The starting design was an antibody Fv modelled against ribosome-binding factor A from Malacoplasma penetrans, lying across several of the target's helices and an adjoining loop. All structures and outcomes described here were computed from predicted interfaces, not measured.

Target sequence: MKHMSNVKIERYESIIKDLISHAITTLVYDDLIKQATVHYVTLSKDKSIAKVYISCYDKTIIDKILKKINGASGFFRTILAKNLNLRKAPAIVFLNDESIDKIDEINSLLEQIKGK

Starting design: VH: QVQLVESGGGVVRPGRSLRLSCAASGFTFSDYYMNWVRQAPGKGLEWVAYINSDGSKKYYRDSVKGRFTISRDDSKNTLYLQMNSLRTEDTAVYYCARFGTVEGGGIILLAGLDVWGLGTTVTVSS VL: DIVMTQSPLSLSVTPGEPASISCRSSQSYGSSDINLSVDWYLQKPGHSPQLLIYLDSNRASGVPDRFSGSGSGTEYTLKISRVEAEDVGVYYCMQYDDGYSTFGQGTKLEIK

A model of the two together, with the target as the first chain:
């Protein structure tokens, strides 16, 4: 039974990854954002927050990408709302896929979302 | 004020070539993705070709691939379609169309084919 | 290749009555069954196409608010809340995917 629950979360995570990746390649004009690659997604147990881990070949611009793409998280949330069979679409946080050392950054971003 | 004007259509025999032009005015042409769309007599719209803003990406419908070439000259604000080895099924009105943009949440998004020319007619008949 | 199928292909509407046109994708993108964006165009008799709706539900500049778009996944709908004589023409849905565009076959709208 718990294994069935984990399979469901992993399925949503895969769908969210594909939706966000596809939206970046097809709907976004912005050349800075188009350099992002989505590596994986983690979805909270209650499905309220989706953490989207991205990377960029040019590591010098990843922080600029993160600032801009997180500013547009509402657009991506709308795409999820249209395409997921959930009562409420998860809030989206984009994160750098580079490091466990980003735990403090992750906690800071989560606190910003909670204050919304 | 924003305008696209096609030219270069005509009547040709199968196997011949034509070059279509689309003159752009009233906007910064180099900022926009461009398309050719055609419509055969009594038929629906059919996308033909696409070029991005810097010309680094060009895509074609399968039926014209290898025969048609899309290009742009930003110094002349002009889009081109070179049509080689023309066939009777290429007979259509050819429209030039701009891919619009909109700002959503601080990023720039594609927003549909927002400006169309009046079209130029290509007739391929033996 | 994606095929966009419109329904109905023709409709006749009394002025002032609503109209609804649907558009269905026959093929899903990648590992998802979802089409991310659909546009709607109107081609009036003797004219070039004009954009009505972009990104599923956004009205283009100058388009009256009686036009609305909605949908998700493989199924999209254009609604006209009260049809007027100037709405006559052929309506097309279009899907865009990374440089490739696909139009539906068109829906002819006529006034009764």
């Amino acid at each position: 039974m718990k294994h069935m629950s984990n399979v469901k979360i992993e399925r949503y995570e895969s769908i969210i990854k594909d939706l966000i990746s596809h939206a970046i390649t097809t709907l976004v004009y912005d050349d800075l954002i188009k350099q992002a690659t989505v590596h994986y997604v983690t979805l909270s147990k209650d499905k309220s927050i989706a953490k989207v881990y991205i990377s960029c070949y040019d590591k010098t611009i990843i922080d600029k990408i993160l600032k801009k793409i997180n500013g547009a998280s509402g657009f991506f949330r709308t795409i999820l709302a249209k395409n997921l069979n959930l009562r409420k679409a998860p809030a989206i946080v984009f994160l750098n896929d580079e490091s466990i050392d980003k735990i403090d950054e992750i906690n800071s971003l989560l606190e910003q979302i909670k204050g919304k | 004020q924003v305008q696209l004007v096609e030219s270069g259509g005509g009547v040709v025999r199968p196997g011949r070539s034509l070059r279509l032009s689309c003159a752009a005015s009233g906007f910064t042409f180099s900022d926009y993705y461009m398309n050719w769309v055609r419509q055969a007599p009594g038929k629906g719209l059919e996308w033909v070709a696409y070029i991005n803003s810097d010309g680094s990406k060009k895509y074609y419908r399968d039926s014209v691939k290898g025969r048609f070439t899309i290009s742009r000259d930003d110094s002349k604000n002009t889009l081109y379609l070179q049509m080689n080895s023309l066939r009777t099924e290429d007979t259509a009105v050819y429209y030039c169309a701009r891919f619009g943009t909109v700002e959503g949440g601080g990023i720039i998004l594609l927003a549909g084919l927002d400006v169309w020319g009046l079209g130029t007619t290509v007739t391929v008949s033996s | 290749d994606i095929v966009m199928t419109q329904s109905p292909l023709s409709l006749s509407v009394t002025p002032g009555e609503p109209a609804s046109i649907s558009c269905r994708s026959s093929q899903s993108y990648g590992s998802s069954d979802i089409n991310l964006s659909v546009d709607w165009y109107l081609q009036k008799p003797g004219h070039s196409p004009q954009l009505l709706i972009y990104l599923d539900s956004n009205r283009a500049s100058g388009v009256p608010d009686r036009f609305s778009g909605s949908g998700s996944g493989t199924e999209y709908t254009l609604k006209i809340s009260r049809v007027e004589a100037e709405d006559v023409g052929v309506y097309y849905c279009m899907q865009y995917d990374d440089g490739y565009s696909t139009f539906g076959q068109g829906t002819k709208l006529e006034i009764k």

Residues are numbered sequentially along each chain, not by an antibody scheme. In CDR-H3, heavy-chain I108 and L110 formed backbone hydrogen bonds with the target stretch from L27 to D30, while heavy-chain I107 and L109 met target F75. Heavy-chain D31, Y33 and T101 gathered around target Y29. The light chain covered the helical surface bearing target L19, H22, T26 and L27, and reached across to target K82 and N83. Each variant was compared with its parent, the best design up to that point.

The first variant combined light-chain D56Y+Y96F. In the parent, D56 in CDR-L2 formed a salt bridge with target K82, and Y96 in CDR-L3 rested against target T26. With this pair, the binder was expected to bind less tightly. It could not be placed reliably on the target, so its contacts were unknown. Losing the charge pair was a plausible cause, but neither replacement was tested alone.

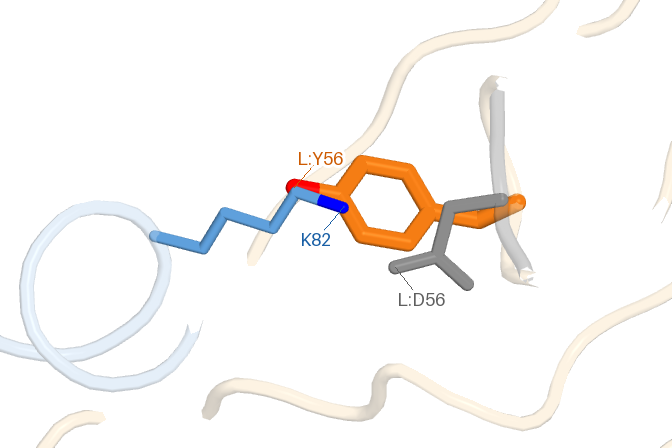
Light-chain D56Y near target K82, with the variant laid onto the parent's pose and the old side chain in gray, the new one in orange and the target's residues in blue. Throughout, dashed lines are the polar contacts of just the one model drawn; the discussion ignores those that don't recur across predictions.

Light-chain D56L+D97T replaced the same partner of target K82, along with a CDR-L3 aspartate that hydrogen-bonded to target H22. Predicted affinity decreased relative to the parent, and again no dependable binding geometry emerged. Both pairs had removed the negative charge facing the lysine, which suggested, without proving, that the salt bridge mattered.

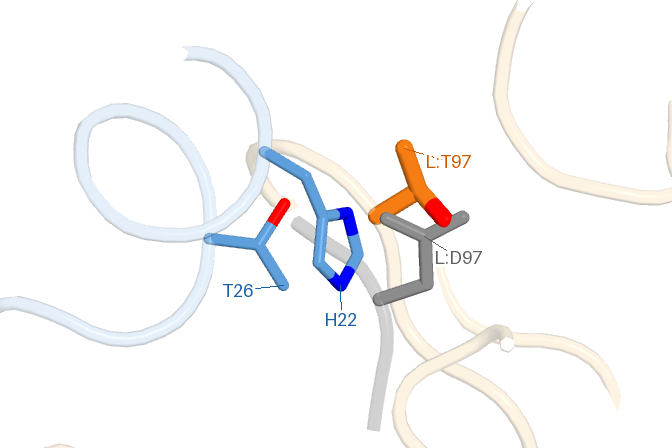
Light-chain D97T beside target H22 and T26.

Light-chain L36Y changed a CDR-L1 leucine nestled among target H22, A23 and L27. The computed outcome was a decline in binding. The position of this variant on the target was uncertain, but a rigid tyrosine ring may have been too bulky for a spot so close to the helix.

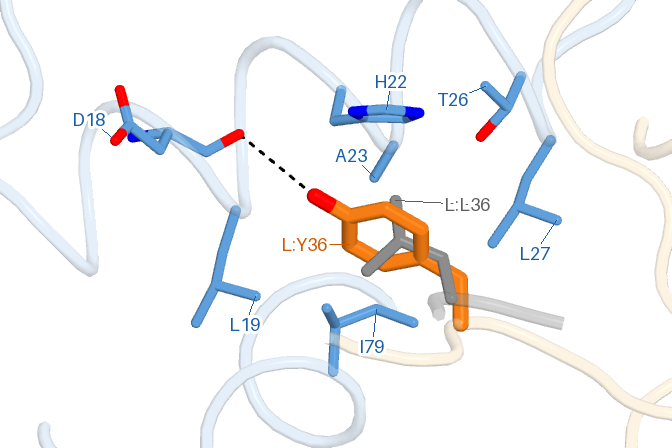
Light-chain L36Y among target residues including H22, A23, T26 and L27.

Light-chain S32I replaced a CDR-L1 serine that had no consistent contact with the target. The variant was predicted to be a far better binder and became the parent. The isoleucine lay against target I15, D18 and L19. Elsewhere, heavy-chain Y33 gained a hydrogen bond to the backbone of target Y29, and heavy-chain I107 and L109 reached target V28 and L27, respectively. Residues three or four apart share a face of a helix, and covering this partly hydrophobic face with a nonpolar side chain probably drove the gain.

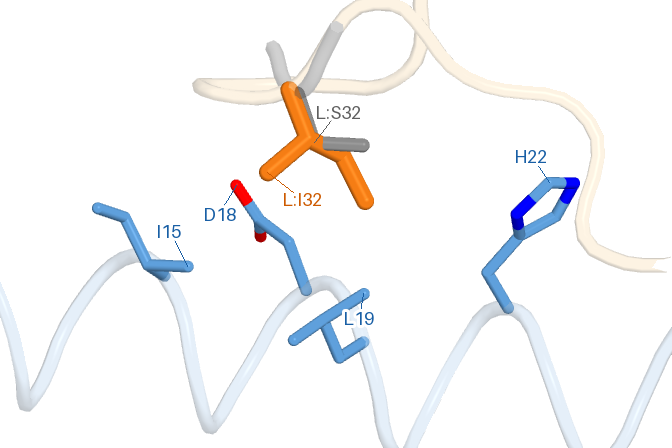
Light-chain S32I with target I15, D18, L19 and H22.

Light-chain L36T put a small polar residue in place of the leucine touching target H22, A23 and L27. Modelled binding weakened. Threonine still met H22 and hydrogen-bonded to target T26, but gave up A23 and L27. The recent heavy-chain contacts with target V28 and L27 also disappeared, as did a hydrogen bond from light-chain S31 to target D18. The new polar bond apparently could not repay the lost hydrophobic contact.

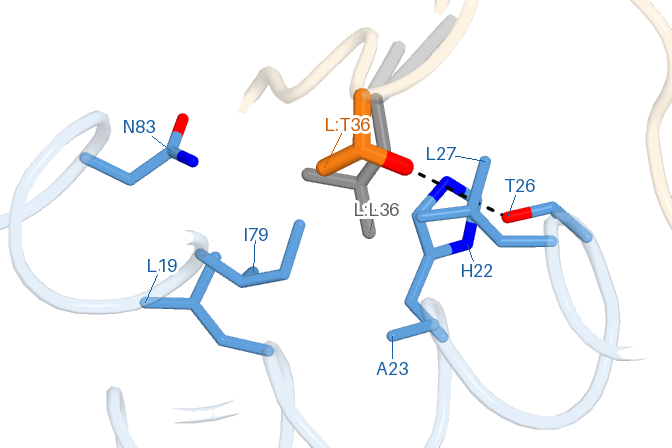
Light-chain L36T facing target H22, A23, T26 and L27.

Heavy-chain L109Y altered a CDR-H3 leucine that lay against target L27 and F75. The binder was expected to bind far less tightly, and the prediction gave no trustworthy arrangement of the complex. Because this position sat between two residues bonded to the target's backbone, a larger ring may have pried that pairing apart.

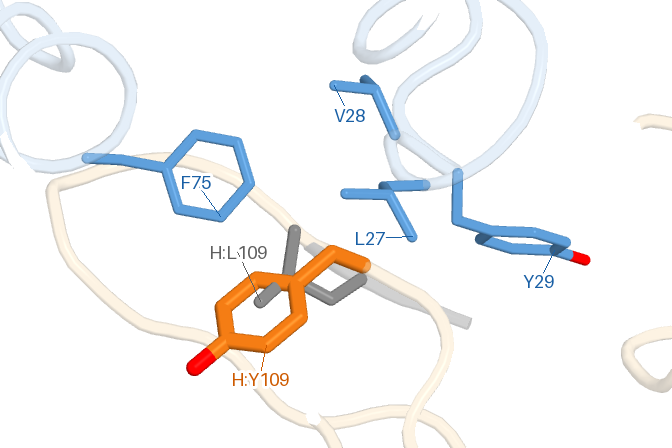
Heavy-chain L109Y with target L27, V28, Y29 and F75.

Light-chain S37Y enlarged a CDR-L1 serine that only grazed target L27. Computed affinity fell below the parent's. The tyrosine nevertheless contacted target L27, F75 and I79 and hydrogen-bonded to target T78, and backbone bonds appeared elsewhere. Against this, heavy-chain L109 lost target L27, and light-chain S31 and I32 lost contacts with target D18. The ring may have won its place by displacing better interactions.

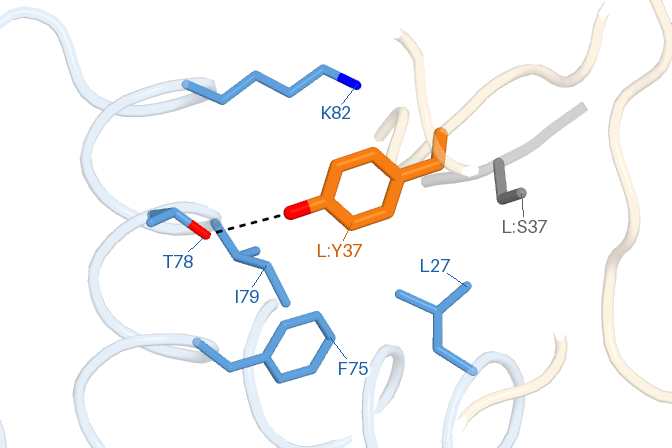
Light-chain S37Y amid target L27, F75, T78, I79 and K82.

The next variant joined heavy-chain Y33I + light-chain S31D. The CDR-H1 tyrosine leaned on target Y29 and hydrogen-bonded to its backbone, while the CDR-L1 serine bonded to target D18. The predicted result was an improvement, and both replacements were carried forward. Heavy-chain I33 stayed against target Y29, and light-chain D31 formed a salt bridge with target R11. Among other shifts, heavy-chain S53 gained a hydrogen bond to target Y29, and heavy-chain I107 traded target F75 for K68. The new charge pair was an attractive explanation, though the two replacements could not be credited separately.

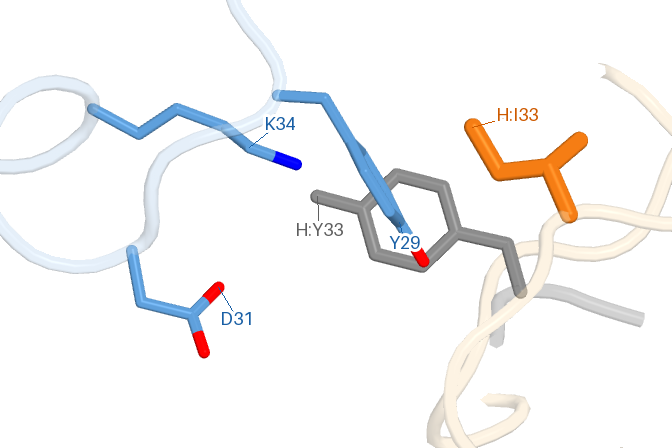
Heavy-chain Y33I near target Y29, D31 and K34.

Heavy-chain Y32F removed the hydroxyl from a CDR-H1 tyrosine at the fringe of target Y29. This was predicted to be a neutral change, and the parent was kept. Phenylalanine made the same marginal contact, so the hydroxyl seemed to contribute little.

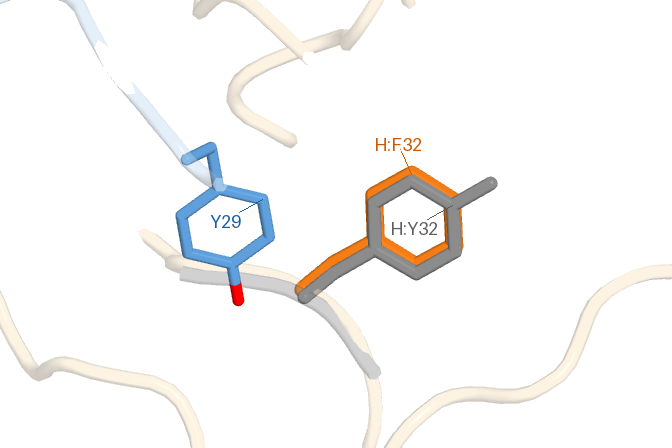
Heavy-chain Y32F beside target Y29.

Heavy-chain Y32I exchanged that same tyrosine, with its faint contact to target Y29, for a branched aliphatic residue. Modelled binding held steady. Isoleucine also just brushed Y29, and light-chain L36 picked up target A23. With neither hydroxyl nor ring apparently needed, the position looked peripheral, and the tyrosine stayed.

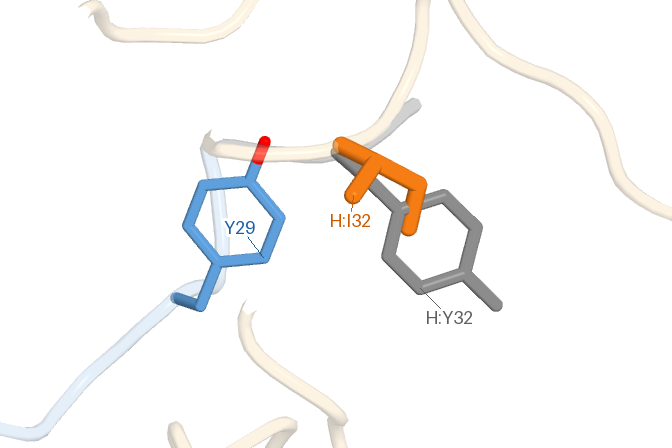
Heavy-chain Y32I beside target Y29.

Heavy-chain G105L added a side chain to a CDR-H3 glycine whose backbone hydrogen-bonded to that of target A72. The variant was expected to bind about as tightly as the parent and was not retained. Leucine touched target A72, G74 and F75, but the backbone bond vanished and heavy-chain I107 lost target F76. The gains and losses may have cancelled.

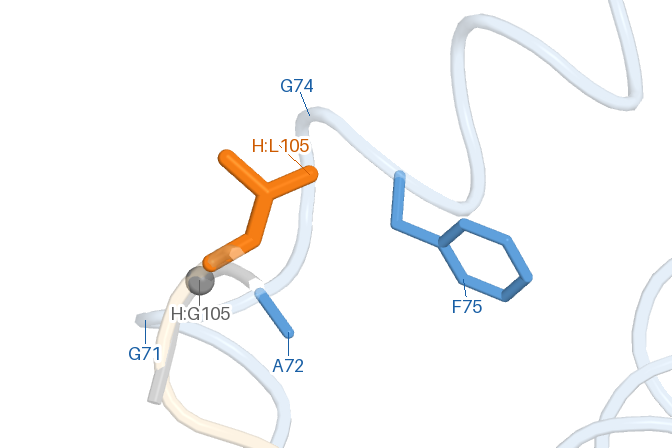
Heavy-chain G105L with target G71, A72, G74 and F75.

Heavy-chain G105F put an aromatic ring on the same glycine next to target A72. Predicted affinity increased, and this variant became the parent. Phenylalanine met target A72, G74 and F75 and gave up the same contacts as leucine had, so the partners alone did not explain the difference. Alanine and glycine leave a helix surface fairly flat, and a broad ring may have covered it more fully while engaging the target's own phenylalanine.

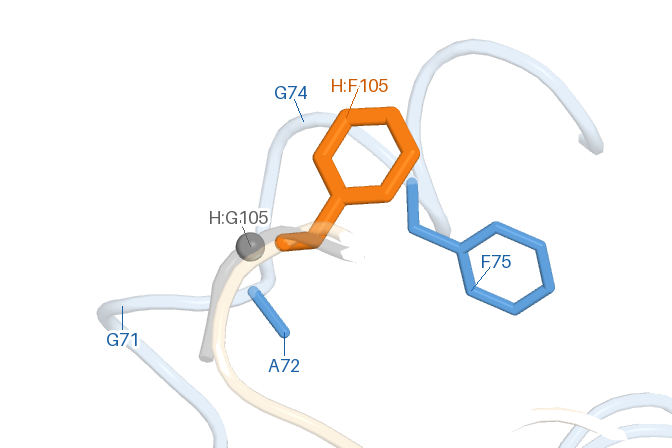
Heavy-chain G105F with target G71, A72, G74 and F75.

Heavy-chain L109V + light-chain D98I changed the leucine now touching target V28 and F75, together with a CDR-L3 aspartate whose backbone bonded to target T26. Binding declined in the prediction. Light-chain I98 preserved the backbone bond, whereas the valine kept F75 but lost V28. Heavy-chain I107 regained target F75. The shorter reach of valine was a likely cost, although the light-chain replacement could also have contributed.

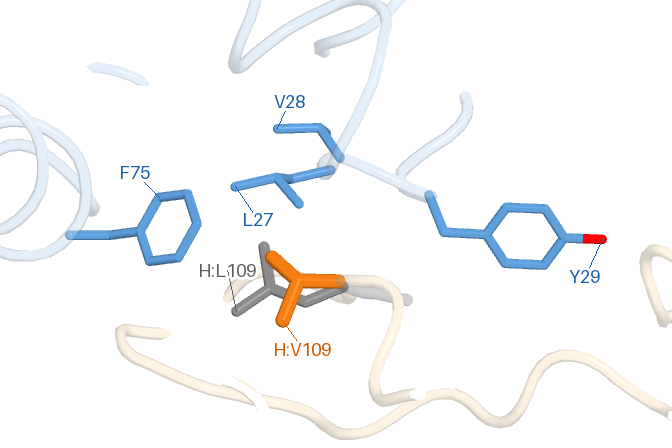
Heavy-chain L109V with target L27, V28, Y29 and F75.

Light-chain D97S shortened the aspartate that hydrogen-bonded to target H22. The change was computed to be roughly neutral, leaving the parent in place. Serine made only a glancing contact with target T26, but neighbouring light-chain D98 gained hydrogen bonds to target H22, T25 and T26. One polar residue appeared able to cover for another in this loop.

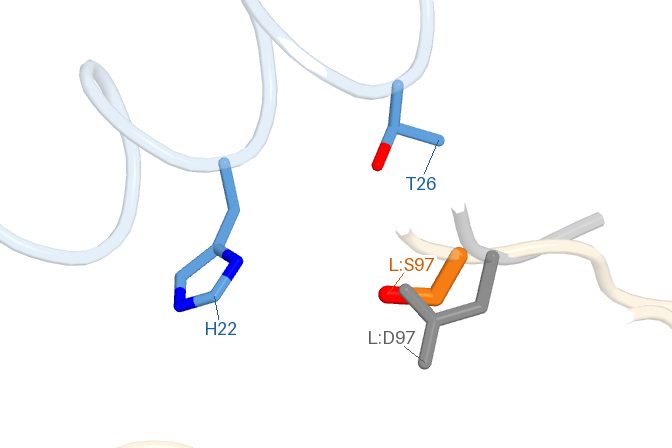
Light-chain D97S beside target H22 and T26.

Light-chain I32Q+L36T made two CDR-L1 positions polar. I32 had rested on target I15, while L36 touched target H22, A23, T26 and L27 and bonded through its backbone to target K82. With this pair, predicted binding weakened. Glutamine still reached I15, but threonine was left skimming H22 and K82. Light-chain I34 and N35 also lost target N83, and light-chain L55 lost target L27. This loosening was consistent with the result for L36T alone, though a cost from glutamine could not be excluded.

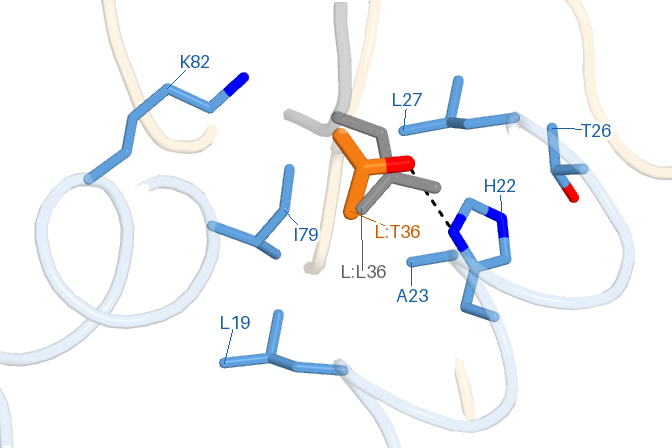
Light-chain L36T among target residues including H22, A23, L27 and K82.

Light-chain L55R placed a charged residue in CDR-L2 where leucine had contacted target L27. The binder was expected to bind about as tightly as before, and the parent was kept. Arginine lay along target L27 and F75, while light-chain S37 lost its contact with L27. The long aliphatic stem of arginine probably stood in for the leucine.

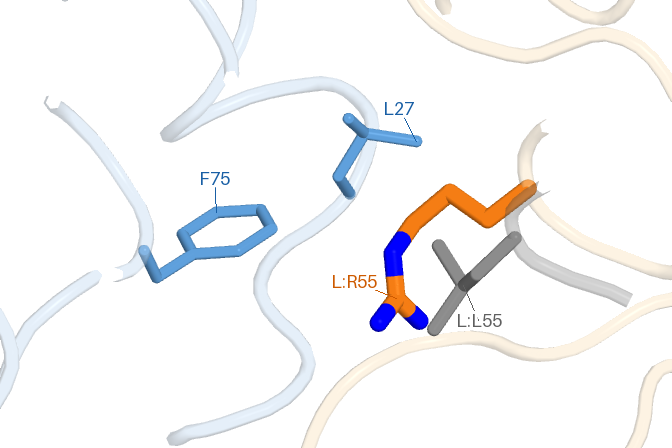
Light-chain L55R near target L27 and F75.

Heavy-chain I33M + light-chain N35S replaced the isoleucine against target Y29 and a CDR-L1 asparagine whose backbone bonded to target N83. Predicted affinity was maintained, and neither replacement was carried forward. Methionine stayed on Y29, and the serine backbone bonded to target K82 as well as N83. The tolerance made sense, since one replacement preserved hydrophobic character and the other sat where the main chain made the contact.

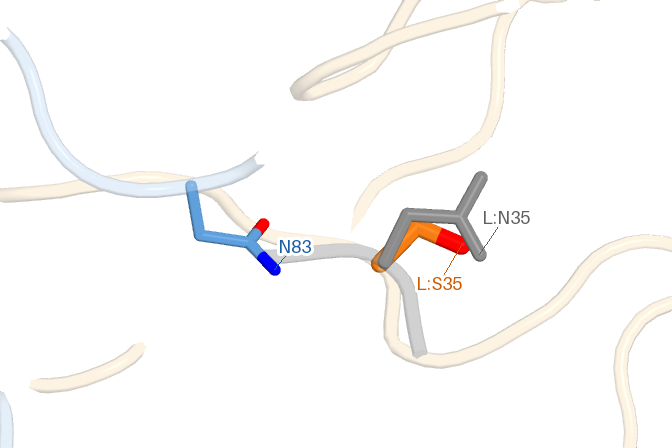
Light-chain N35S beside target N83.

The best design overall carried heavy-chain Y33I+G105F and light-chain S31D+S32I. It was predicted to bind far better than the starting design, and its interface was modelled with confidence.

Final design: VH: QVQLVESGGGVVRPGRSLRLSCAASGFTFSDYIMNWVRQAPGKGLEWVAYINSDGSKKYYRDSVKGRFTISRDDSKNTLYLQMNSLRTEDTAVYYCARFGTVEGFGIILLAGLDVWGLGTTVTVSS VL: DIVMTQSPLSLSVTPGEPASISCRSSQSYGDIDINLSVDWYLQKPGHSPQLLIYLDSNRASGVPDRFSGSGSGTEYTLKISRVEAEDVGVYYCMQYDDGYSTFGQGTKLEIK

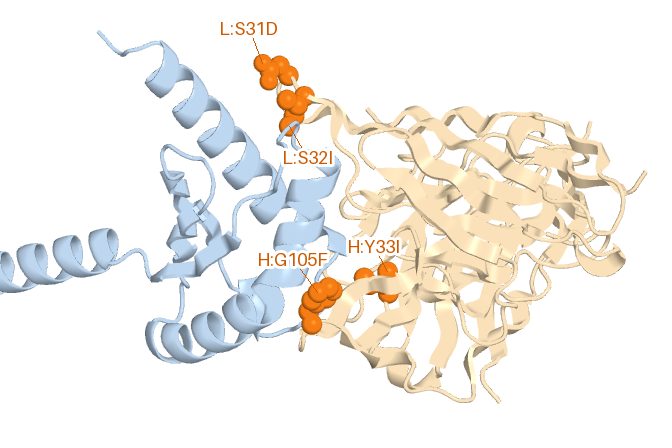
The whole final complex, with the target in pale blue, the binder in pale orange and the side chains that differ from the start as orange spheres.

For this target, the predictions favored a CDR-H3 that pairs with the target's backbone at L27 and Y29 through heavy-chain I108 and L110, with leucine between them at position 109. Target Y29 was well served by a hydrophobic neighbour at heavy-chain 33, and the surface formed by target A72, G74 and F75 by an aromatic ring at heavy-chain 105, where leucine brought no gain. On the light chain, the models preferred isoleucine at position 32 against target I15, the largest predicted improvement from a single replacement, and leucine at position 36 against target H22, A23 and L27. Aspartates at light-chain 31 and 56 complemented target R11 and K82, although the support for both came only from paired replacements.

The predictions argued against tyrosine at light-chain 36 or 37 and especially at heavy-chain 109, and against threonine at light-chain 36. Less directly, they discouraged shortening heavy-chain 109 or removing the charge at light-chain 56. Heavy-chain 32 and light-chain 35, 55 and 97 each tolerated some change. Overall, the models favored hydrophobic side chains sized to each patch and flanked by complementary charges, and extra contacts alone were no guarantee of tighter predicted binding.